# A nanobody against FAD assembly factor SdhE

The starting design is a nanobody (VHH) that sits against the FAD assembly factor SdhE from Alphaproteobacteria, using all three CDR loops and part of its framework.

Target sequence: MTLNIEELKRKIIYRSIYRGTKEMDILLNAFTKTIIDKLNEKELQNLLDLLTIDDGNLYKFKEGKKINLTIKENRITKLFKEYVYKK

Starting binder sequence: QVQLQESGGGLVQAGGSLRLSCTTSGFTSSIYVLSWFRQAPGEEREFVGRIFDDDGSTRYADSVKGRFTISRDNAKNTFYLQMNSLKTEDTAVYYCAAFGQRDGKEYWGQGTQVTVSS

Predicted structure:
Amino acid sequence: MTLNIEELKRKIIYRSIYRGTKEMDILLNAFTKTIIDKLNEKELQNLLDLLTIDDGNLYKFKEGKKINLTIKENRITKLFKEYVYKK
Amino acid sequence: QVQLQESGGGLVQAGGSLRLSCTTSGFTSSIYVLSWFRQAPGEEREFVGRIFDDDGSTRYADSVKGRFTISRDNAKNTFYLQMNSLKTEDTAVYYCAAFGQRDGKEYWGQGTQVTVSS
Repeated sequence: MTLNIEELKRKIIYRSIYRGTKEMDILLNAFTKTIIDKLNEKELQNLLDLLTIDDGNLYKFKEGKKINLTIKENRITKLFKEYVYKK
Repeated sequence: QVQLQESGGGLVQAGGSLRLSCTTSGFTSSIYVLSWFRQAPGEEREFVGRIFDDDGSTRYADSVKGRFTISRDNAKNTFYLQMNSLKTEDTAVYYCAAFGQRDGKEYWGQGTQVTVSS
């Protein structure tokens, strides 16, 4: 059974909050809200996959540091690496 | 129609353990995420932890990591919060909340009191 777009977006939003660190909660929630309505279904799935990664590995990935996890690169990971959060 | 019911609360000494249950009924679709929150008198409601349906992964607030564990029993439509090494600051009313995957709504239980004495 395939989720519709709105159900997928709701899963993505739930994955972007309550992650365990305040800084990453703020960053990932802001990034998600910036792009979520501009993505097609495949890109939404890629965003959900990104958000399932733990905060430690995501932070290292964004900074270009070595990690023990393979992250499949796509448009979403590129946007995430380039994203700059400004208050 | 949709019901969440917490149980298992009570009085326990610091250092002790307690297991809370959240029994779910009336959902027409699978629950995507089940969360536990707590609220002490005069305080804002605080996130405790959650479990996701799709991969079984869990997340916990820093204040409870290593002491609390969330699990589920699909056959009984029940989720558990195992609380170990309890501290007096864990005293609160504990709530479960569930997000139904297809109805887009978050449902809350009525809460169960946990009191940790020193």

Numbering is sequential along each chain and follows no antibody scheme. All binding effects described here, like the structures, come from computational prediction and have not been measured in a laboratory.

Binder V33, R50, F99 and E106 surround target Y14, while binder F37, F47 and R50 rest against target Y18. Binder D54 forms salt bridges with target K11 and R15, and binder D55 also pairs with R15. In CDR3, binder Q101 touches target L3 and binder R102 pairs with target E7.

1. What does Q to L at position 101, in the binder's CDR3, do? It is predicted to be advantageous, and this mutant becomes the best design so far. Glutamine touched only target L3. Leucine also lies against target E7, R10 and K11, and the binder backbone at 101 and 102 gains hydrogen bonds to R10. The nonpolar side chain may suit the hydrocarbon stems of these charged residues.

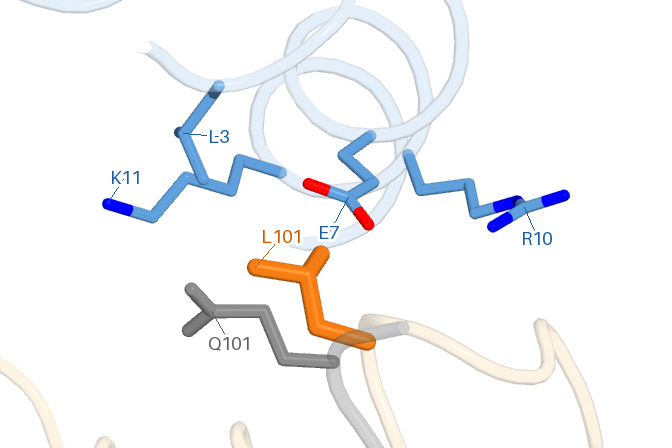
Q to L at position 101, with the old side chain in gray, the new one in orange, and target L3, E7, R10 and K11 in blue. Dashes in these pictures mark polar contacts in a single prediction; the text goes by what most predictions agree on, which may be fewer bonds.

2. How does D to G at position 54, in CDR2, fare? The mutant ranks lower. The salt bridges to target K11 and R15 disappear, and binder S57 loses its hydrogen bond to R15. This positive patch probably benefits from an acidic partner.

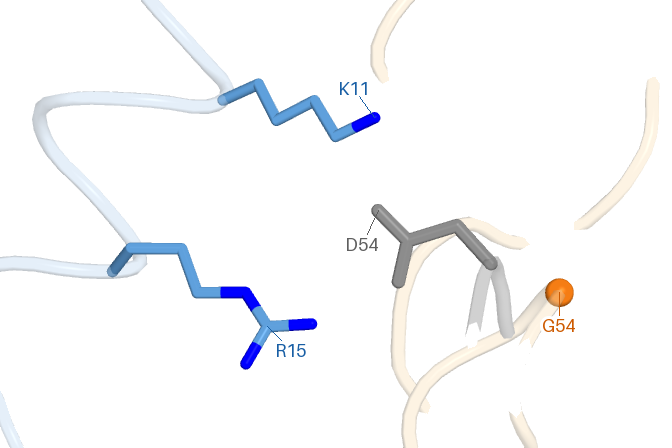
D to G at position 54, beside target K11 and R15.

3. What comes of F to I at position 52, in CDR2? The mutation is computed to be unfavorable. Phenylalanine lay against target Y14 and R15, whereas isoleucine reaches only R15. Binder R50 also loses its hydrogen bond to the Y14 backbone and its contact with target Y18. A flat ring seems to fit better than a branched chain.

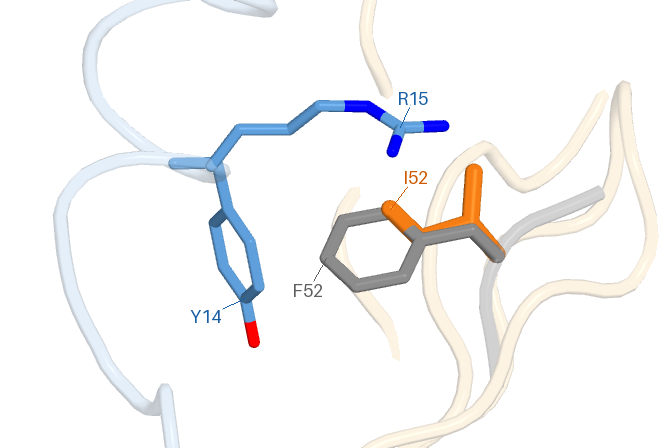
F to I at position 52, beside target Y14 and R15.

4. What if F to W at position 52 comes with R to Y at position 59, both in CDR2? The pair is predicted to be severely damaging. Binder F52 had touched target Y14 and R15, and binder R59 lay near the like charges of target R15 and R19. The mutant cannot be placed reliably on the target, so its contacts offer no explanation and neither mutation can be singled out.

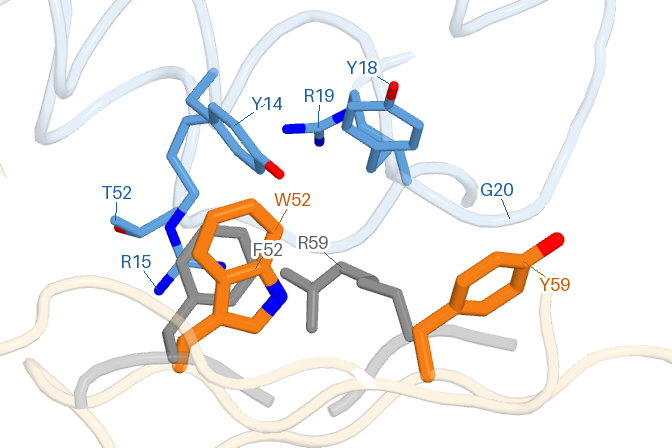
F to W at position 52 and R to Y at position 59, with target Y14, R15, Y18, R19, G20 and T52.

5. How does V to G at position 33, in CDR1, turn out? It is predicted to be beneficial, and G33 joins L101 in the best design so far. Valine pressed against target Y14, which glycine only grazes. Binder S35 and R50 gain hydrogen bonds to Y14, while binder E106 loses one. Removing the side chain may let the tyrosine settle among these new partners.

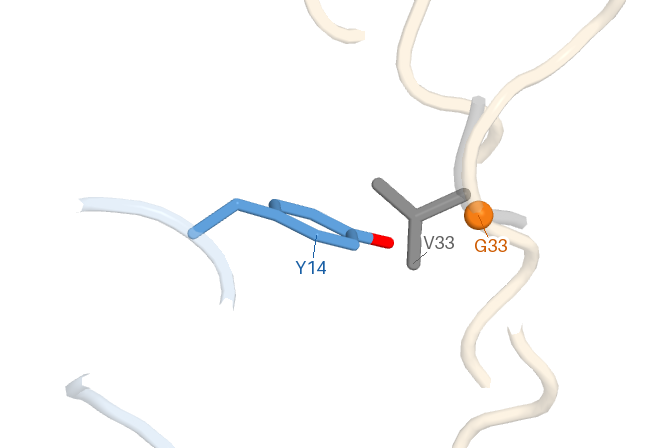
V to G at position 33, beside target Y14.

6. What is the effect of F to V at position 99, in CDR3? This mutant is inferior by the score. Valine keeps the contact with target Y14 but does not reach target R10, and the side chain of binder L101 slips off R10 and K11. Binder Y32 trades its hydrogen bond to target R15 for one to the target E7 backbone. Looser CDR3 packing may account for the cost.

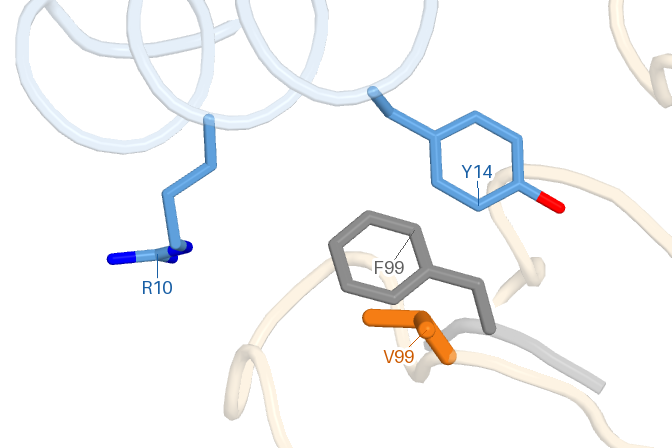
F to V at position 99, with target R10 and Y14.

7. What happens with D to R at position 54? The mutation is computed to be strongly unfavorable. Aspartate formed a salt bridge with target R15, and with arginine no dependable binding arrangement emerges. Repulsion from the target's positive patch is a likely cause, consistent with the milder cost of glycine here.

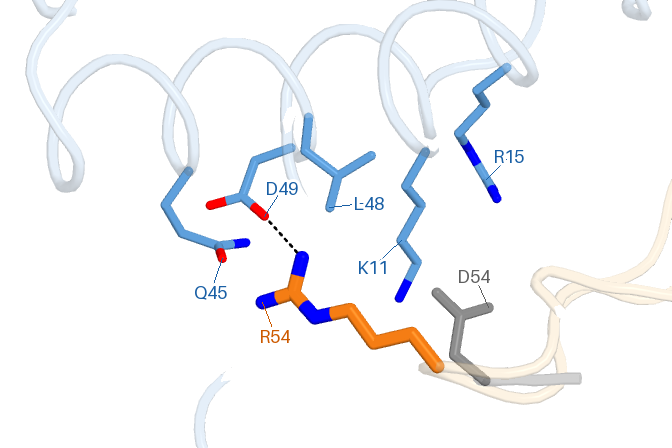
D to R at position 54, with target K11, R15, Q45, L48 and D49.

8. Where does S to N at position 57, in CDR2, leave the design? It is predicted to be neutral, and serine stays. The hydrogen bond to target R15 gives way to a glancing contact with target T52. That bond apparently matters little, perhaps because R15 has other partners.

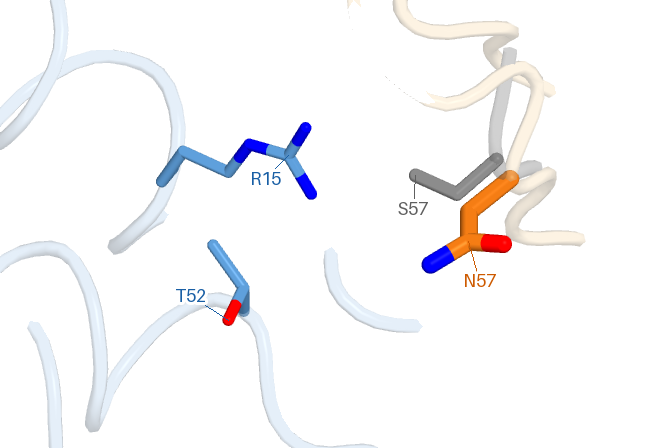
S to N at position 57, with target R15 and T52.

9. What does G to P at position 33 bring? It ranks lower than the best design so far. Proline rests against target Y14, where glycine made hardly any contact. Its ring may crowd the tyrosine or constrain the binder's backbone.

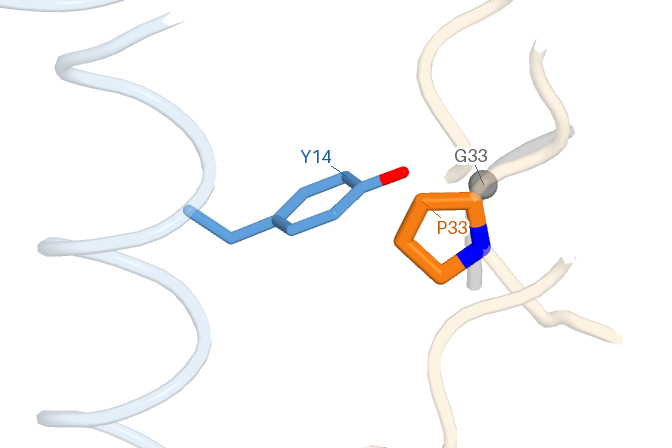
G to P at position 33, beside target Y14.

10. How does F to W at position 52 do alone? It is predicted to be deleterious. Tryptophan still contacts target Y14 and R15, but binder Y32 loses its hydrogen bond to R15, so the larger ring may disturb its neighbors. The steeper fall of mutant 4 hints at an added cost from tyrosine at 59, although that mutant also had valine at 33.

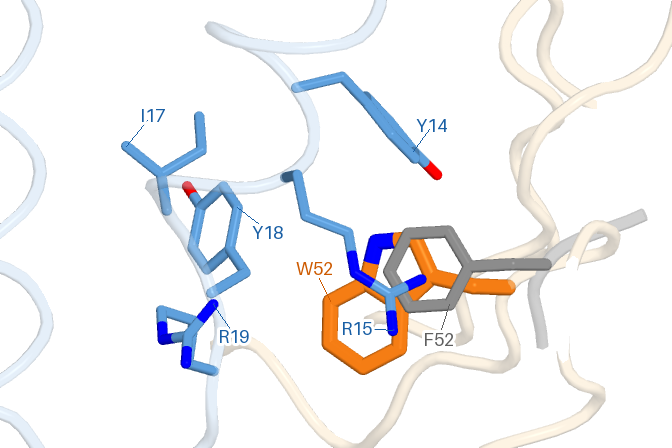
F to W at position 52, with target Y14, R15, I17, Y18 and R19.

11. What follows from G to Y at position 33? The mutant ranks far lower. It has no trustworthy placement from which to read contacts. Since even glycine brushes target Y14, there is probably no room for a bulky ring.

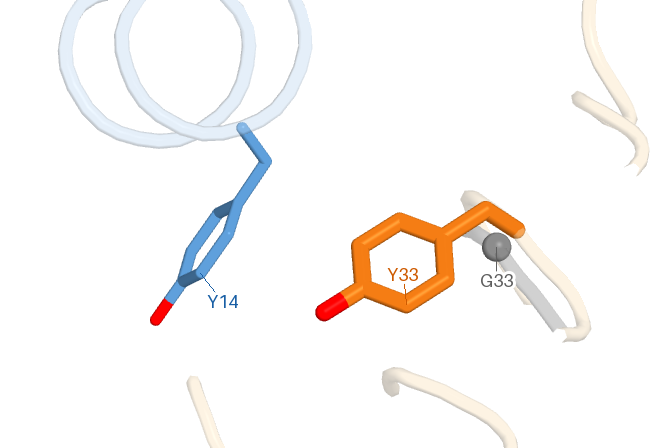
G to Y at position 33, beside target Y14.

12. What about F to R at position 52 together with R to L at position 59? The combination is far inferior by the score. Leucine removes the like-charge pairing at 59 and touches target Y18, R19 and G20, but binder R52 brings a new positive charge next to target R15. Binder S35 and R50 lose their hydrogen bonds to target Y14. These costs plausibly outweigh the new packing, though the two mutations' effects cannot be separated.

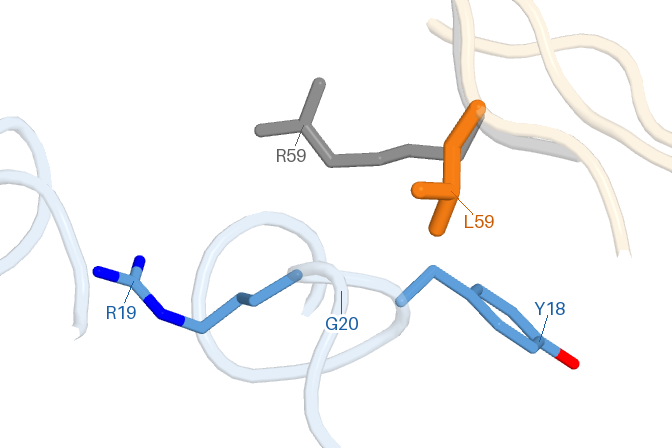
R to L at position 59, with the old binder laid onto the new pose beside target Y18, R19 and G20.

13. How does G to A at position 33 compare? It is computed to be unfavorable. The added methyl group meets target Y14 and binder E106 regains its hydrogen bond there, but binder R50 loses its bond to the Y14 backbone. Even a small side chain seems to alter how the tyrosine sits.

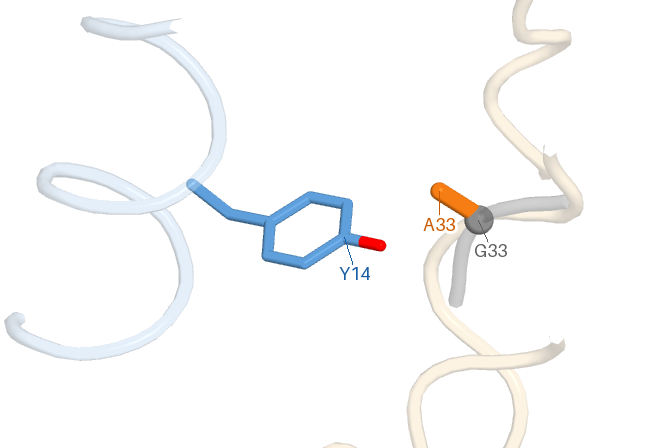
G to A at position 33, beside target Y14.

14. What results from R to Y at position 102, in CDR3? It is predicted to be tolerated, ranking about the same, and is not carried forward. Packing against target E7 replaces the salt bridge to it, while the backbone hydrogen bond to target R10 persists. The backbone may matter more here than the side chain.

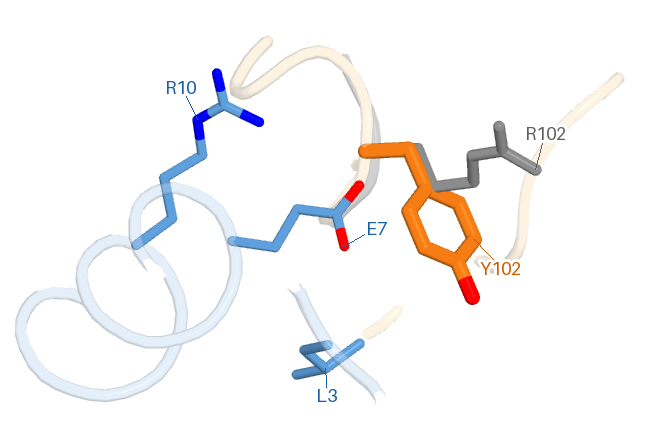
R to Y at position 102, with target L3, E7 and R10.

15. What does G to S at position 33 do? It is predicted to be highly deleterious. Serine adds packing and a hydrogen bond to target Y14, yet binder R50 again loses its bond to the Y14 backbone. Crowding may be involved, but the contacts do not explain why serine costs more than alanine.

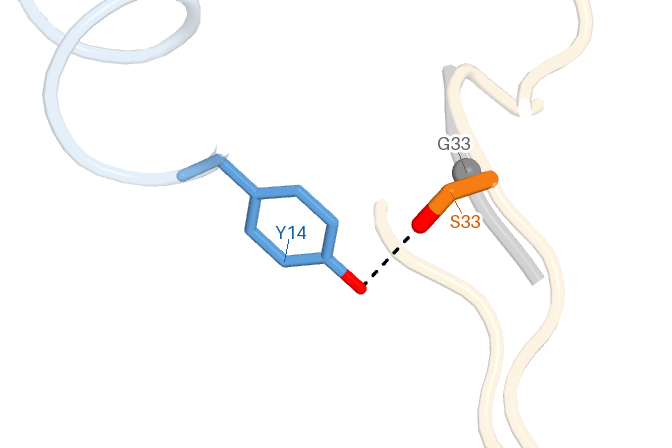
G to S at position 33, beside target Y14.

16. How does F to E at position 52 fare? It ranks much lower. Glutamate forms a salt bridge with target R15 but gives up the ring's packing against Y14 and R15, and binder R50 loses its hydrogen bonds to Y14. As with the other replacements here, the fit of phenylalanine appears hard to match, even with a complementary charge.

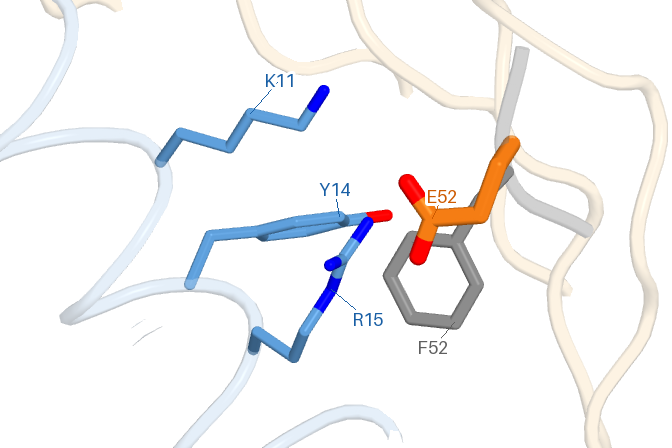
F to E at position 52, with target K11, Y14 and R15.

17. What happens when F to V at position 99 accompanies L to Q at position 101? The mutant is superior by the score, and both mutations are kept. Valine touches target Y14 but not R10. Glutamine trades leucine's packing against target R10 and K11 for contact with target L3, keeping the backbone hydrogen bond to R10. Binder Y32 shifts from target R15 toward E7 and R10, as it did in mutant 6, so that shift alone does not explain the gain. Valine ranked lower beside leucine, and leucine outranked glutamine in the starting design, which suggests that these positions depend on their neighbors.

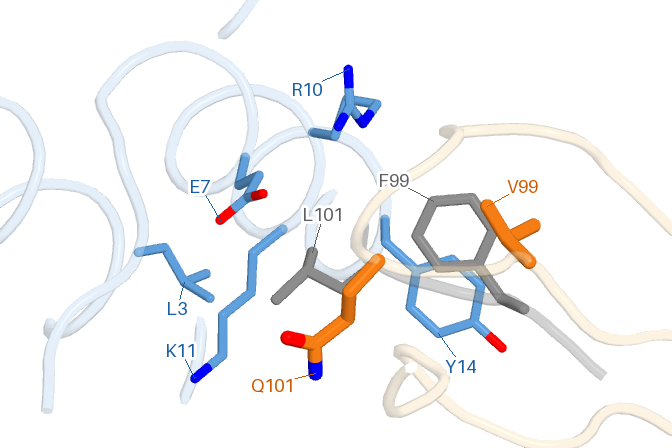
F to V at position 99 and L to Q at position 101, with target L3, E7, R10, K11 and Y14.

Mutant 17 is the best design overall and ranks far higher than the start, with moderate confidence in its predicted interface. With position 101 back to glutamine, its net mutations are V to G at position 33 and F to V at position 99.

Final binder sequence: QVQLQESGGGLVQAGGSLRLSCTTSGFTSSIYGLSWFRQAPGEEREFVGRIFDDDGSTRYADSVKGRFTISRDNAKNTFYLQMNSLKTEDTAVYYCAAVGQRDGKEYWGQGTQVTVSS

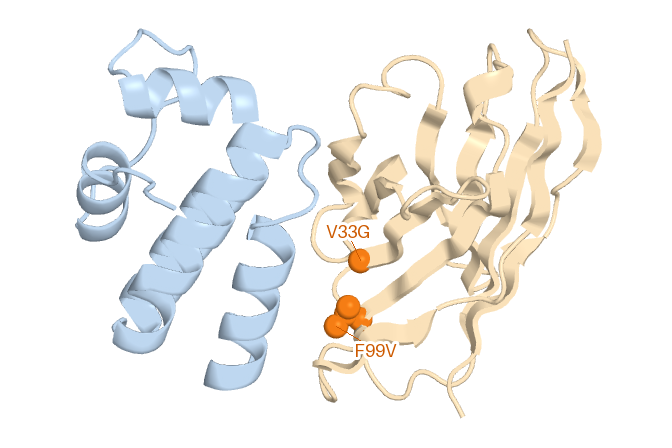
The whole final complex, with the target in pale blue, the binder in pale orange and the side chains that differ from the start as orange spheres.

The predictions favor a binder built around target Y14. Glycine at binder position 33 appears to leave it room, binder S35 and R50 supply hydrogen bonds, and phenylalanine at 52 lies against both Y14 and target R15. They also favor aspartate at 54, facing target K11 and R15. Binder Y32, F37, F47 and D55 contribute contacts too, but like S35 and R50 they were never varied. In CDR3, V99 and Q101 are favored as a pair, while asparagine at 57 and tyrosine at 102 each appear tolerated.

The predictions disfavor adding a side chain at 33, replacing the phenylalanine at 52, and removing or especially reversing the charge at 54. An extra hydrogen bond or salt bridge is not expected to help binding if it unsettles the contacts around target Y14.